# Side-chain swaps in a minibinder against a PIN domain-containing protein

The target is a PIN domain-containing protein from Pseudomonadota, and the sequence used may be one domain of it. The site is a mostly helical surface with an adjoining loop, and it presents both nonpolar and polar side chains to a 73-residue minibinder. All structures and binding outcomes here are computed from models of the two proteins together, and none is measured.

Target: MRYLLDSNIFIQSANLEYRHRFCANFWKLLVELHHQGLVYSIQAVEKEINNKKDDLSAWIAQLPQGFFLDELQAQLEYANIIGWSVGEAQYTDAAKNEFAQGNKADAWLVALAKREGMGIITHETYDPNIKKRIKIPNACRAAGVTVVPFYPFLASIAQGNFDINHNGVTDHLQQ

Starting binder: MKAELKKRLERMIKSGKYSRSEVIALAGEVYEETGTSEPLKEFIKNYQKGSDEEQKKSLLKLLKKLLKEVESK

The two are predicted to dock like this:
């Protein structure tokens, strides 16, 4: 199975655990996983990252062509997931409005993942009681999209100094 | 049905009372009914890049285009 990375995978990694200055091999791992055909993101995520014009923004500018997929092909899936949110009693009107903002990547991630049969890697967790925000895992459950936590994913495919575990890559691709 | 979609579109345009989620969901229903994806595709290109005010204007433009699609079919 191929995977889409949400914005917070890049942002949290760059700001906290895997800063470029002392953990360059983590970032090389992401590029290699993409070259193996395993990980991608979307252009809406690229736009969110580029708003800051920082070291992370400079790094994503160097990524291979095709790392950030064009989500516009999933416009029907996008309209469908937004339509699901309209019918949901769990969420406030403000949460539904936020989810459908044009500059928000979350609904587009779910839509493209649904269209392409991809999973989503995120730090977010499913929350059946949240009202003020539509979280990615909650929308994924409605769409039948697979969600994978980031650190378990890394544990399945990384070894040593963020090297590739080729058996882990093969197992994910066979999903 | 087309007749129900037309009435909903006319009501939204006349009242000016709609959320972005409601308009986008309705566009999906029109796409499924008419088979025509171009209004939604064109809207999304402008919608993702616009400011909040430009997004609001894009929603009204979309409603009007959807009404024309339903009327022409």
């Amino acid at each position: 199975m191929r995977y889409l990375l949400d914005s917070n995978i890049f942002i949290q990694s760059a700001n906290l655990e895997y800063r470029h200055r002392f953990c360059a091999n983590f970032w090389k791992l992401l590029v290699e996983l993409h070259h193996q055909g395993l990980v991608y993101s979307i252009q809406a995520v690229e736009k969110e990252i580029n708003n800051k014009k920082d070291d992370l923004s400079a790094w994503i500018a160097q990524l291979p062509q095709g790392f950030f997929l064009d989500e516009l092909q999933a416009q029907l899936e996008y309209a469908n997931i937004i339509g699901w949110s309209v019918g949901e009693a769990q969420y406030t009107d403000a949460a539904k409005n936020e989810f459908a903002q044009g500059n928000k990547a979350d609904a587009w991630l779910v839509a493209l993942a649904k269209r392409e049969g991809m999973g989503i890697i995120t730090h977010e967790t499913y929350d059946p009681n949240i009202k003020k925000r539509i979280k990615i895992p909650n929308a994924c459950r409605a769409a039948g999209v697979t969600v994978v936590p980031f650190y378990p994913f890394l544990a399945s495919i990384a070894q040593g100094n963020f090297d590739i575990n080729h058996n882990g890559v093969t197992d994910h691709l066979q999903q | 049905m087309k007749a129900e979609l037309k009435k909903r579109l006319e009501r939204m345009i006349k009242s000016g009372k709609y959320s972005r989620s409601e308009v986008i969901a309705l566009a999906g229903e029109v796409y499924e009914e008419t088979g025509t994806s171009e209004p939604l595709k064109e809207f999304i290109k402008n919608y993702q890049k616009g400011s909040d005010e430009e997004q609001k204007k894009s929603l009204l433009k979309l409603l009007k285009k959807l009404l024309k699609e339903v009327e022409s079919k």

Each variant is built on the running best, initially the starting binder, and compared with it.

## Helix 2 and its neighbours

The variant with glutamate in place of Ala3 and aspartate in place of Glu32 shows poorer predicted binding. Position 3, in helix 1, has no steady target contact in either form. In helix 2, Glu32 grazes the target's Leu76 and Asn80, while the shorter aspartate reaches only Leu76. The binder's Lys45 also loses contact with target Leu72. These small changes explain little, and neither swap is kept.

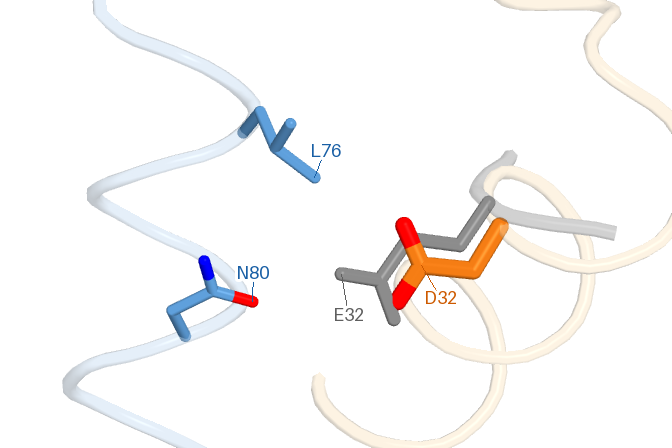
Aspartate in place of binder Glu32 near target Leu76 and Asn80, with the old side chain gray, the new one orange and target residues blue. Only one of the repeated predictions is pictured each time, with dashes for its possible hydrogen bonds; a bond that most other predictions lack is treated as absent in the text.

Given phenylalanine in place of both Ser21 and Tyr47, the model expects greatly diminished binding. Position 21 trades a hydrogen bond to the target's Lys96 backbone for packing against Val86, Asp93, Lys96 and Asn97. Without its hydroxyl, loop position 47 no longer bonds to the backbone of target Ala100. The binder's Arg20 also loses its hold on Asn97. The combined loss of polar contacts may outweigh the added packing.

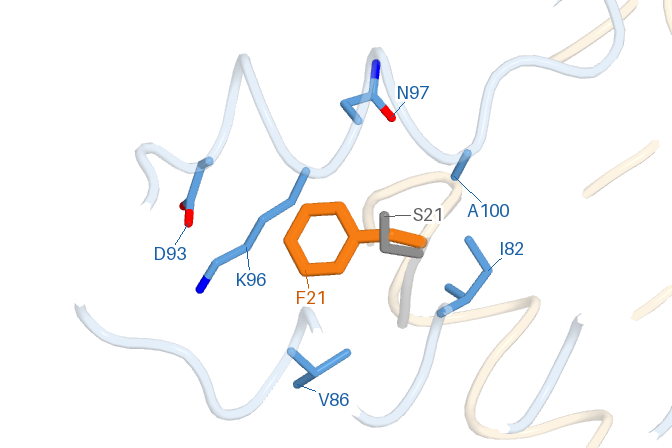
Phenylalanine in place of binder Ser21, with target Val86, Asp93, Lys96 and Asn97.

In brief, the prediction for asparagine in place of Arg20 and leucine in place of Ile24 is much worse. The model cannot place this binder reliably. In the running best, Arg20 hydrogen-bonds to target Asn97 and lies against Ala100 and Gln101, while Ile24 rests on the target's Tyr78, Ala79 and Ile82. Asparagine may lack the reach, or leucine the shape, to keep those contacts.

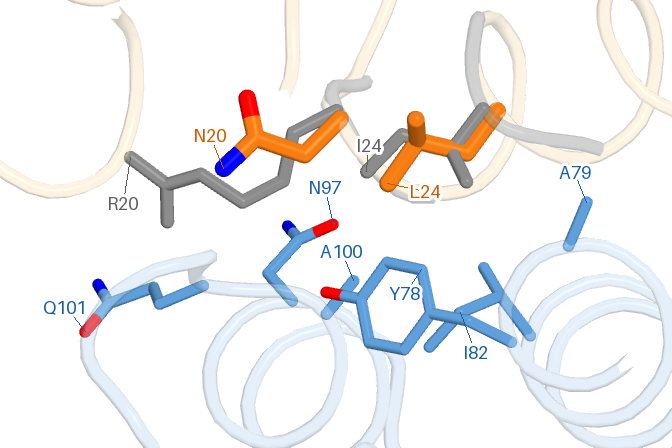
Asparagine and leucine in place of binder Arg20 and Ile24, with target Tyr78, Ala79, Ile82, Asn97, Ala100 and Gln101.

The variant with tyrosine in place of Arg20 and alanine in place of Leu40 is expected to bind far less tightly than the running best. Again, no dependable binding arrangement emerges. A rigid ring may substitute poorly for arginine's flexible chain, and alanine removes most of the helix 3 side chain that meets target Gln75.

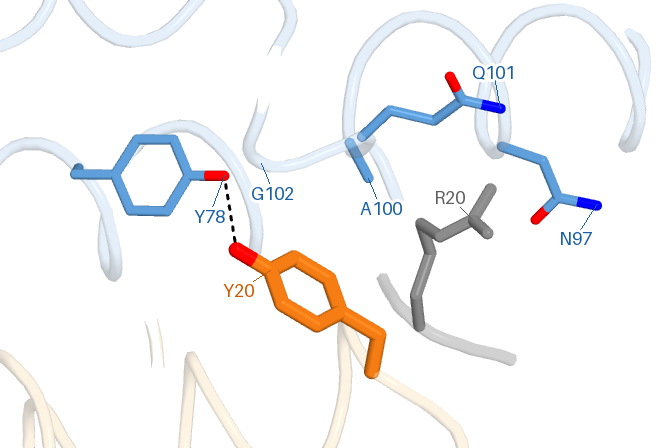
Tyrosine in place of binder Arg20, with target Asn97, Ala100 and Gln101.

With tyrosine in place of Ser21 and isoleucine in place of Gln55, the computed verdict is impairment. Tyr21 contacts the target's Val86, Lys96 and Asn97 and hydrogen-bonds to Asp93. However, the bonds from binder Ser21 and Arg20 to the target backbone disappear, as do the Lys45 contact with target Leu72 and the faint contact of Gln55, in helix 4, with the target loop. The new contacts apparently do not compensate.

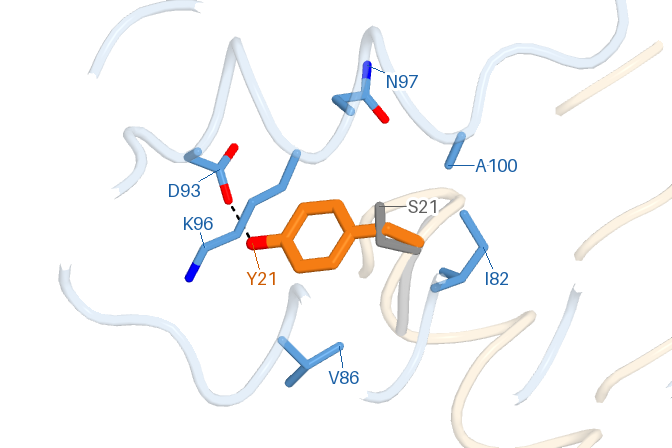
Tyrosine in place of binder Ser21, with target Val86, Asp93, Lys96 and Asn97.

The sequence containing histidine in place of Glu22 and lysine in place of Ile24 binds far more loosely in the prediction. Its position on the target is uncertain. Glu22 only brushes target Val86, so the likelier cause is lysine's charge entering the largely nonpolar patch that Ile24 covers.

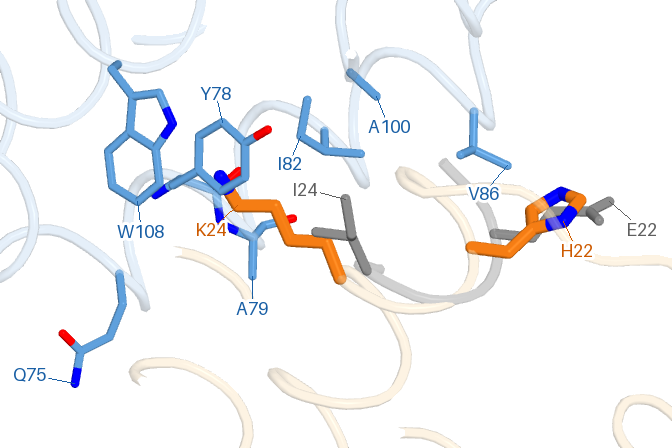
Histidine and lysine in place of binder Glu22 and Ile24, overlaid on the earlier design's pose, with target Tyr78, Ala79, Ile82 and Val86.

## Helices 2 and 3 along the target helix

The variant with lysine in place of Glu32 and glutamate in place of Lys41 shows better predicted binding. Lys32 lays its long chain against target Leu76 and hydrogen-bonds to Asn80, both of which glutamate only grazes. Lys41 simply rests against target Gln75, whereas Glu41 adds hydrogen bonds to it, including one involving backbone. Binder Arg20 loses its bond to the Asn97 backbone, and Lys45 its contact with Leu72. Both swaps plausibly suit the target's amide side chains, although their contributions cannot be separated. This variant becomes the running best.

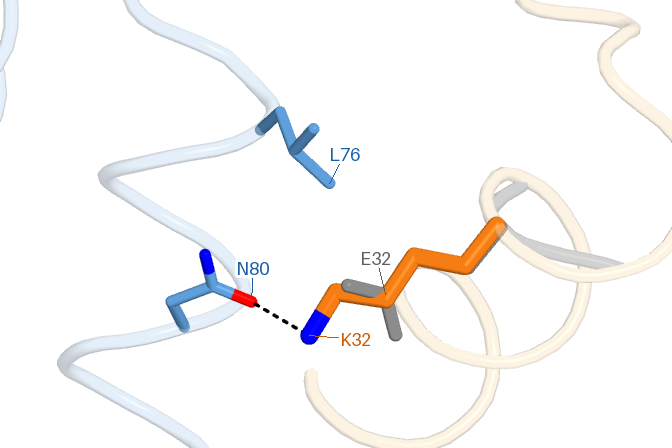
Lysine in place of binder Glu32, with target Leu76 and Asn80.

Given aspartate in place of Ala25 and alanine in place of Glu41, the model expects sharply diminished binding. It finds no reliable docking position. Ala25 lightly touches the target's Ala79, Ile82, Gly83 and Val86, a nonpolar surface that probably suits a carboxylate poorly. Alanine at 41 also cannot make a side-chain hydrogen bond to target Gln75.

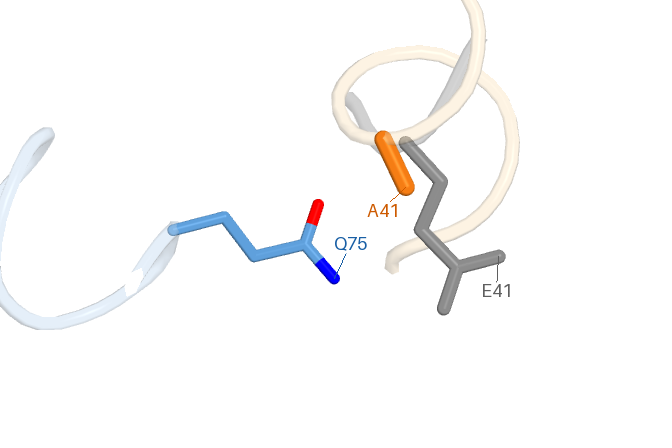
Alanine in place of binder Glu41, overlaid on the earlier design's pose, with target Gln75.

Put briefly, the forecast for tryptophan in place of Ser21 and lysine in place of Ala25 is much worse. The complex cannot be modelled with confidence. The swaps enlarge two small residues one turn apart on helix 2, which may crowd the interface, and position 25 again brings a charge to a nonpolar surface.

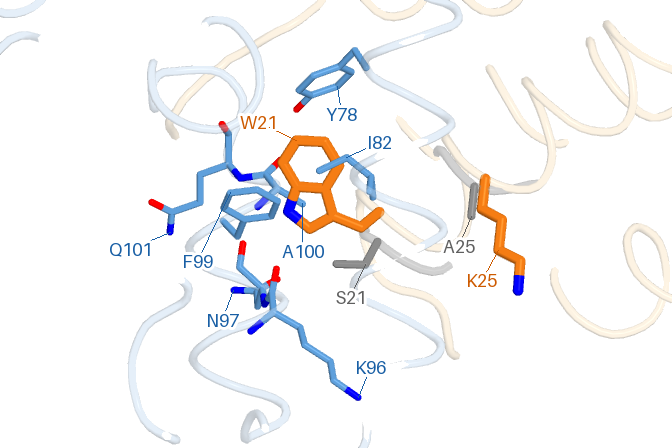
Tryptophan and lysine in place of binder Ser21 and Ala25, overlaid on the earlier design's pose, with target Ile82, Lys96, Asn97 and Ala100.

The variant with tyrosine in place of Ile24 and valine in place of Leu40 should, by the model, bind far less tightly than the running best. It too lacks a dependable placement. Tyrosine may be too bulky for the patch around target Ala79, and valine too short to reach Gln75.

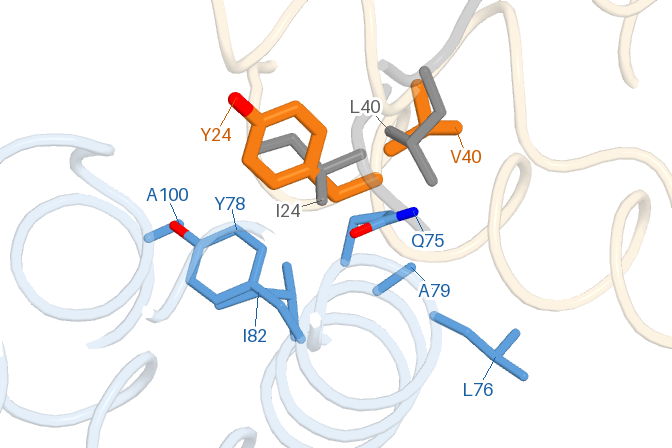
Tyrosine and valine in place of binder Ile24 and Leu40, with target Gln75, Tyr78, Ala79 and Ile82.

If tyrosine goes in place of Lys32 and valine in place of Glu41, the predicted verdict is severe impairment. With no trustworthy complex, the new contacts are unknown. Valine cannot reproduce glutamate's side-chain bond to target Gln75, though the ring beside Leu76 and Asn80 could also contribute.

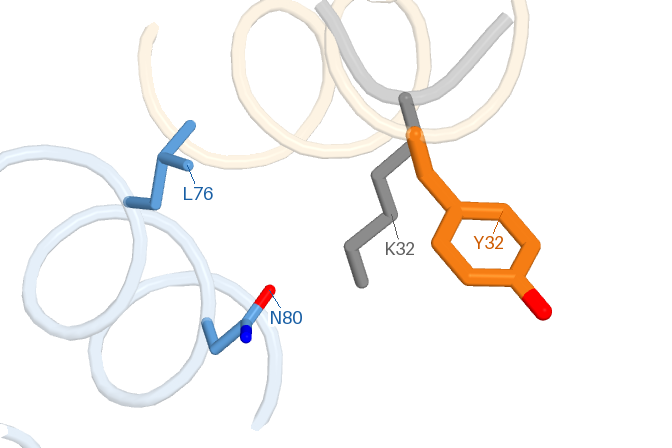
Tyrosine in place of binder Lys32, with target Leu76 and Asn80.

## The loop after helix 3 and the surrounding helices

The sequence containing isoleucine in place of Lys6 and phenylalanine in place of Tyr47 is predicted to bind more loosely. Position 6 has no steady target contact before or after. Phe47 keeps its contact with target Gly102 but loses Gln101 and the bond to Ala100, and binder Gln48 no longer bonds to target Glu71. Binder Glu22 and Lys45 gain packing against Val86 and Leu72, respectively, apparently without offsetting the losses.

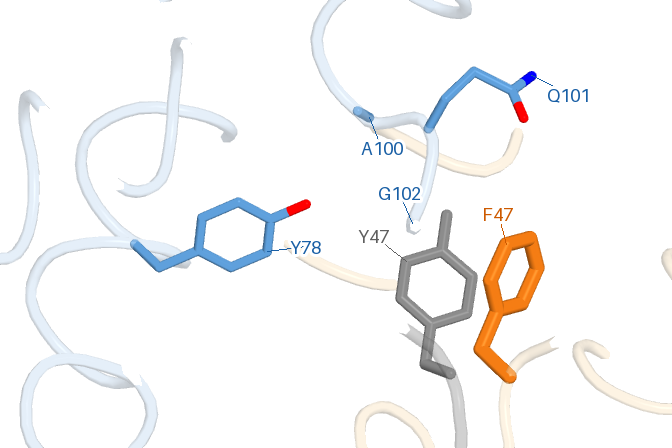
Phenylalanine in place of binder Tyr47, with target Ala100, Gln101 and Gly102.

The variant with tyrosine in place of Lys32 and arginine in place of Glu41 shows much poorer predicted binding. Tyr32 preserves lysine's contacts with target Leu76 and Asn80, and binder Arg20 regains its bond to the Asn97 backbone. Arg41, however, keeps only the backbone hydrogen bond with target Gln75. This points toward position 41, although Tyr32 is not tested alone.

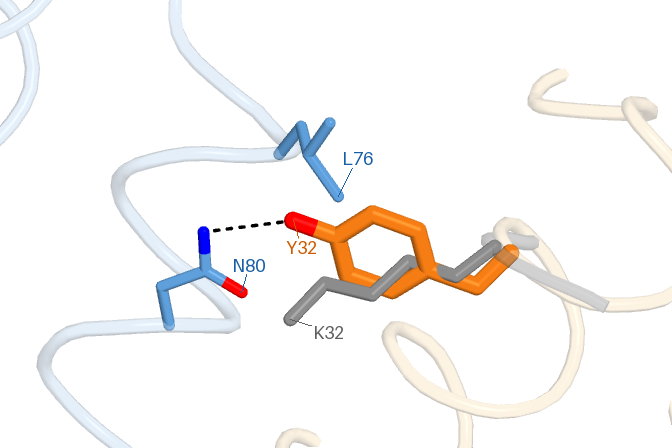
Tyrosine in place of binder Lys32, with target Leu76 and Asn80.

Given asparagine in place of Gly28 and isoleucine in place of Gln48, the model expects strongly diminished binding. Asn28 gains firmer contact with target Ala79 and a bond to Asn80, but Ile48 gives up the bond to target Glu71 and the contact with Trp108. Elsewhere, binder Arg20 loses its bond to Asn97, Ile24 leaves Tyr78, Leu40 shifts from Gln75 to Ala79, and Ala25 settles against Val86. Such widespread change suggests that the helices sit differently, perhaps to accommodate a side chain where glycine has none.

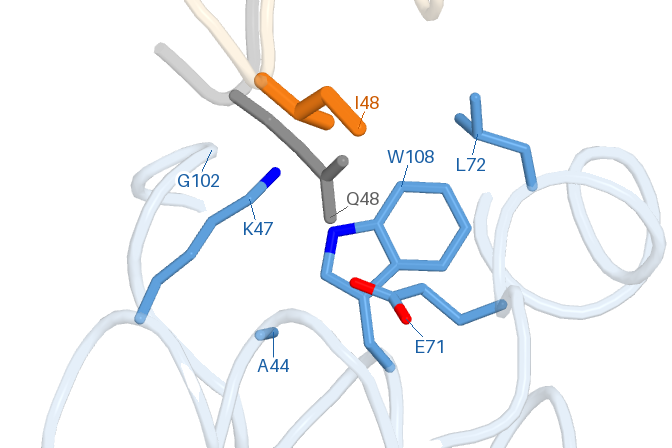
Isoleucine in place of binder Gln48, with target Glu71, Leu72, Gly102 and Trp108.

In a word, the prediction for phenylalanine in place of Ser21 and lysine in place of Gln48 is neutral. Phe21 again exchanges the bond to target Lys96 for broader packing. Lys48 turns the hydrogen bond with target Glu71 into a salt bridge and lies against Leu72 and Trp108. The swaps may offset each other or both matter little, and the running best stands.

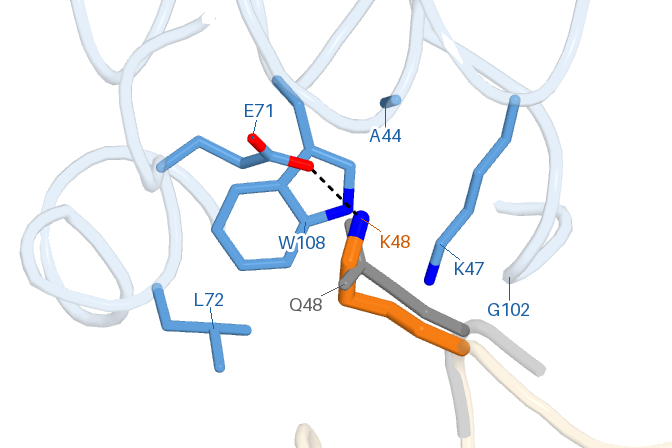
Lysine in place of binder Gln48, with target Glu71, Leu72 and Trp108.

The variant with histidine in place of Ser37 and tryptophan in place of Tyr47 is expected to bind about as well as the running best. Position 37 only skims target Gln75 in either form. Trp47 covers target Gly102 and Asn103 and lacks the bond to Ala100, which binder Arg20 takes up as it leaves Asn97. Binder Glu22 and Lys45 gain packing, while Glu41 loses a bond to Gln75. The changes seem to balance, and neither swap is kept.

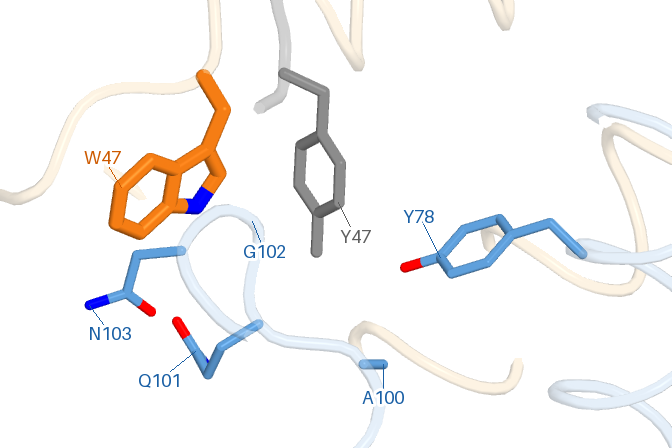
Tryptophan in place of binder Tyr47, with target Ala100, Gln101, Gly102 and Asn103.

With serine in place of Arg20 and isoleucine in place of Tyr31, the computed verdict is major impairment. Serine scarcely reaches target Asn97 and Ala100, and isoleucine only grazes Leu76, which Tyr31 covers. The bond from binder Gln48 to target Glu71 also goes. Both smaller side chains probably leave gaps.

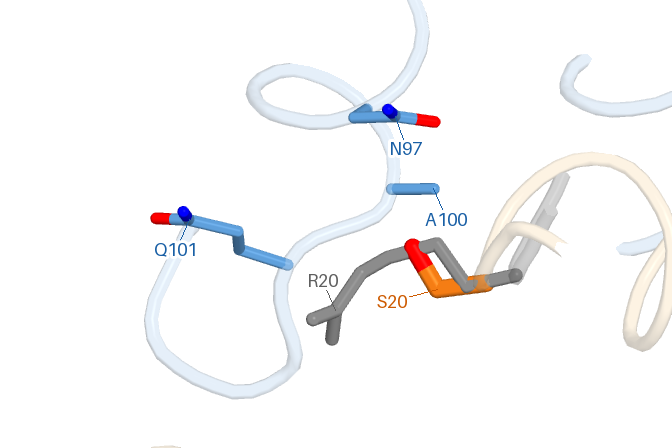
Serine in place of binder Arg20, with target Asn97, Ala100 and Gln101.

The sequence containing phenylalanine in place of Tyr47 and lysine in place of Gln48 is predicted to bind more tightly. Phe47 lies against target Gly102 and Asn103, and binder Arg20 leaves Asn97 to take over the bond to the Ala100 backbone. Lys48 makes no steady target contact here, so a salt bridge cannot be credited. Binder Glu22 gains Val86 and Tyr31 gains Gln75, while Leu40 loses Gln75. The contacts do not fully explain the gain, which appears to depend on the combination. Both swaps are kept.

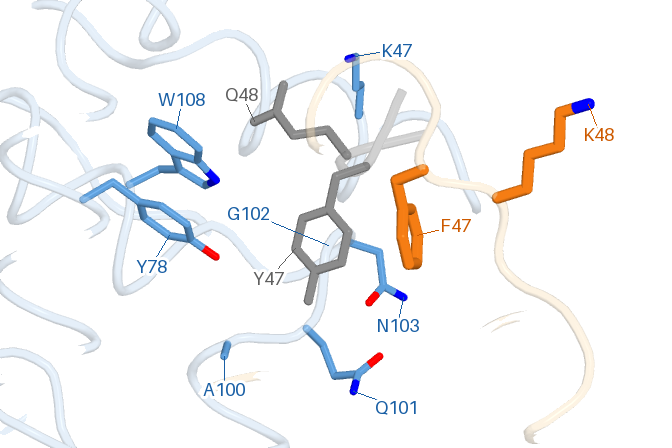
Phenylalanine and lysine in place of binder Tyr47 and Gln48, with target Ala100, Gln101, Gly102, Asn103 and Trp108.

## The whole interface

The best design overall carries Lys32, Glu41, Phe47 and Lys48. It is predicted to bind better than the starting binder, and its interface is modelled with confidence.

Final binder: MKAELKKRLERMIKSGKYSRSEVIALAGEVYKETGTSEPLEEFIKNFKKGSDEEQKKSLLKLLKKLLKEVESK

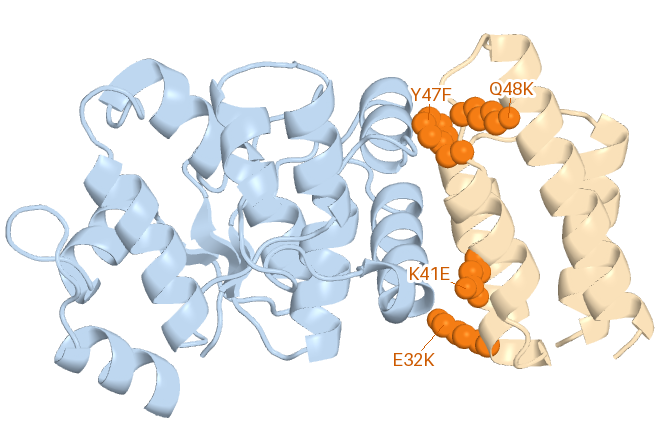
The final complex, with the target pale blue, the binder pale orange and side chains that differ from the start as orange spheres.

Because every variant combines swaps, preferences at single positions are inferences. On helix 2, the predictions favor a long hydrogen-bond donor, arginine, at 20 near target Ala100 and Gln101, and isoleucine at 24 against Tyr78, Ala79 and Ile82. They also favor tyrosine at 31 over target Leu76 and lysine at 32 reaching Asn80. Binder Ser21 bonds to the target's Lys96 backbone, and no variant with a ring there improves on the running best.

On helix 3, binder Ile44 covers target Leu72 and Trp108, and Lys45 adds contact with Leu72. Glutamate is favored at 41 near target Gln75, although it is not among the final model's steady contacts. In the loop, an aromatic ring at 47 suits target Gly102 and Asn103, with phenylalanine favored only alongside Lys48.

The predictions argue against replacing binder Arg20 or Ile24, shortening Leu40, adding bulk or charge at Ala25 or Gly28, and placing alanine, valine or arginine at 41. They favor a close fit along the target helix, with polar groups able to reach the target's amides and backbone.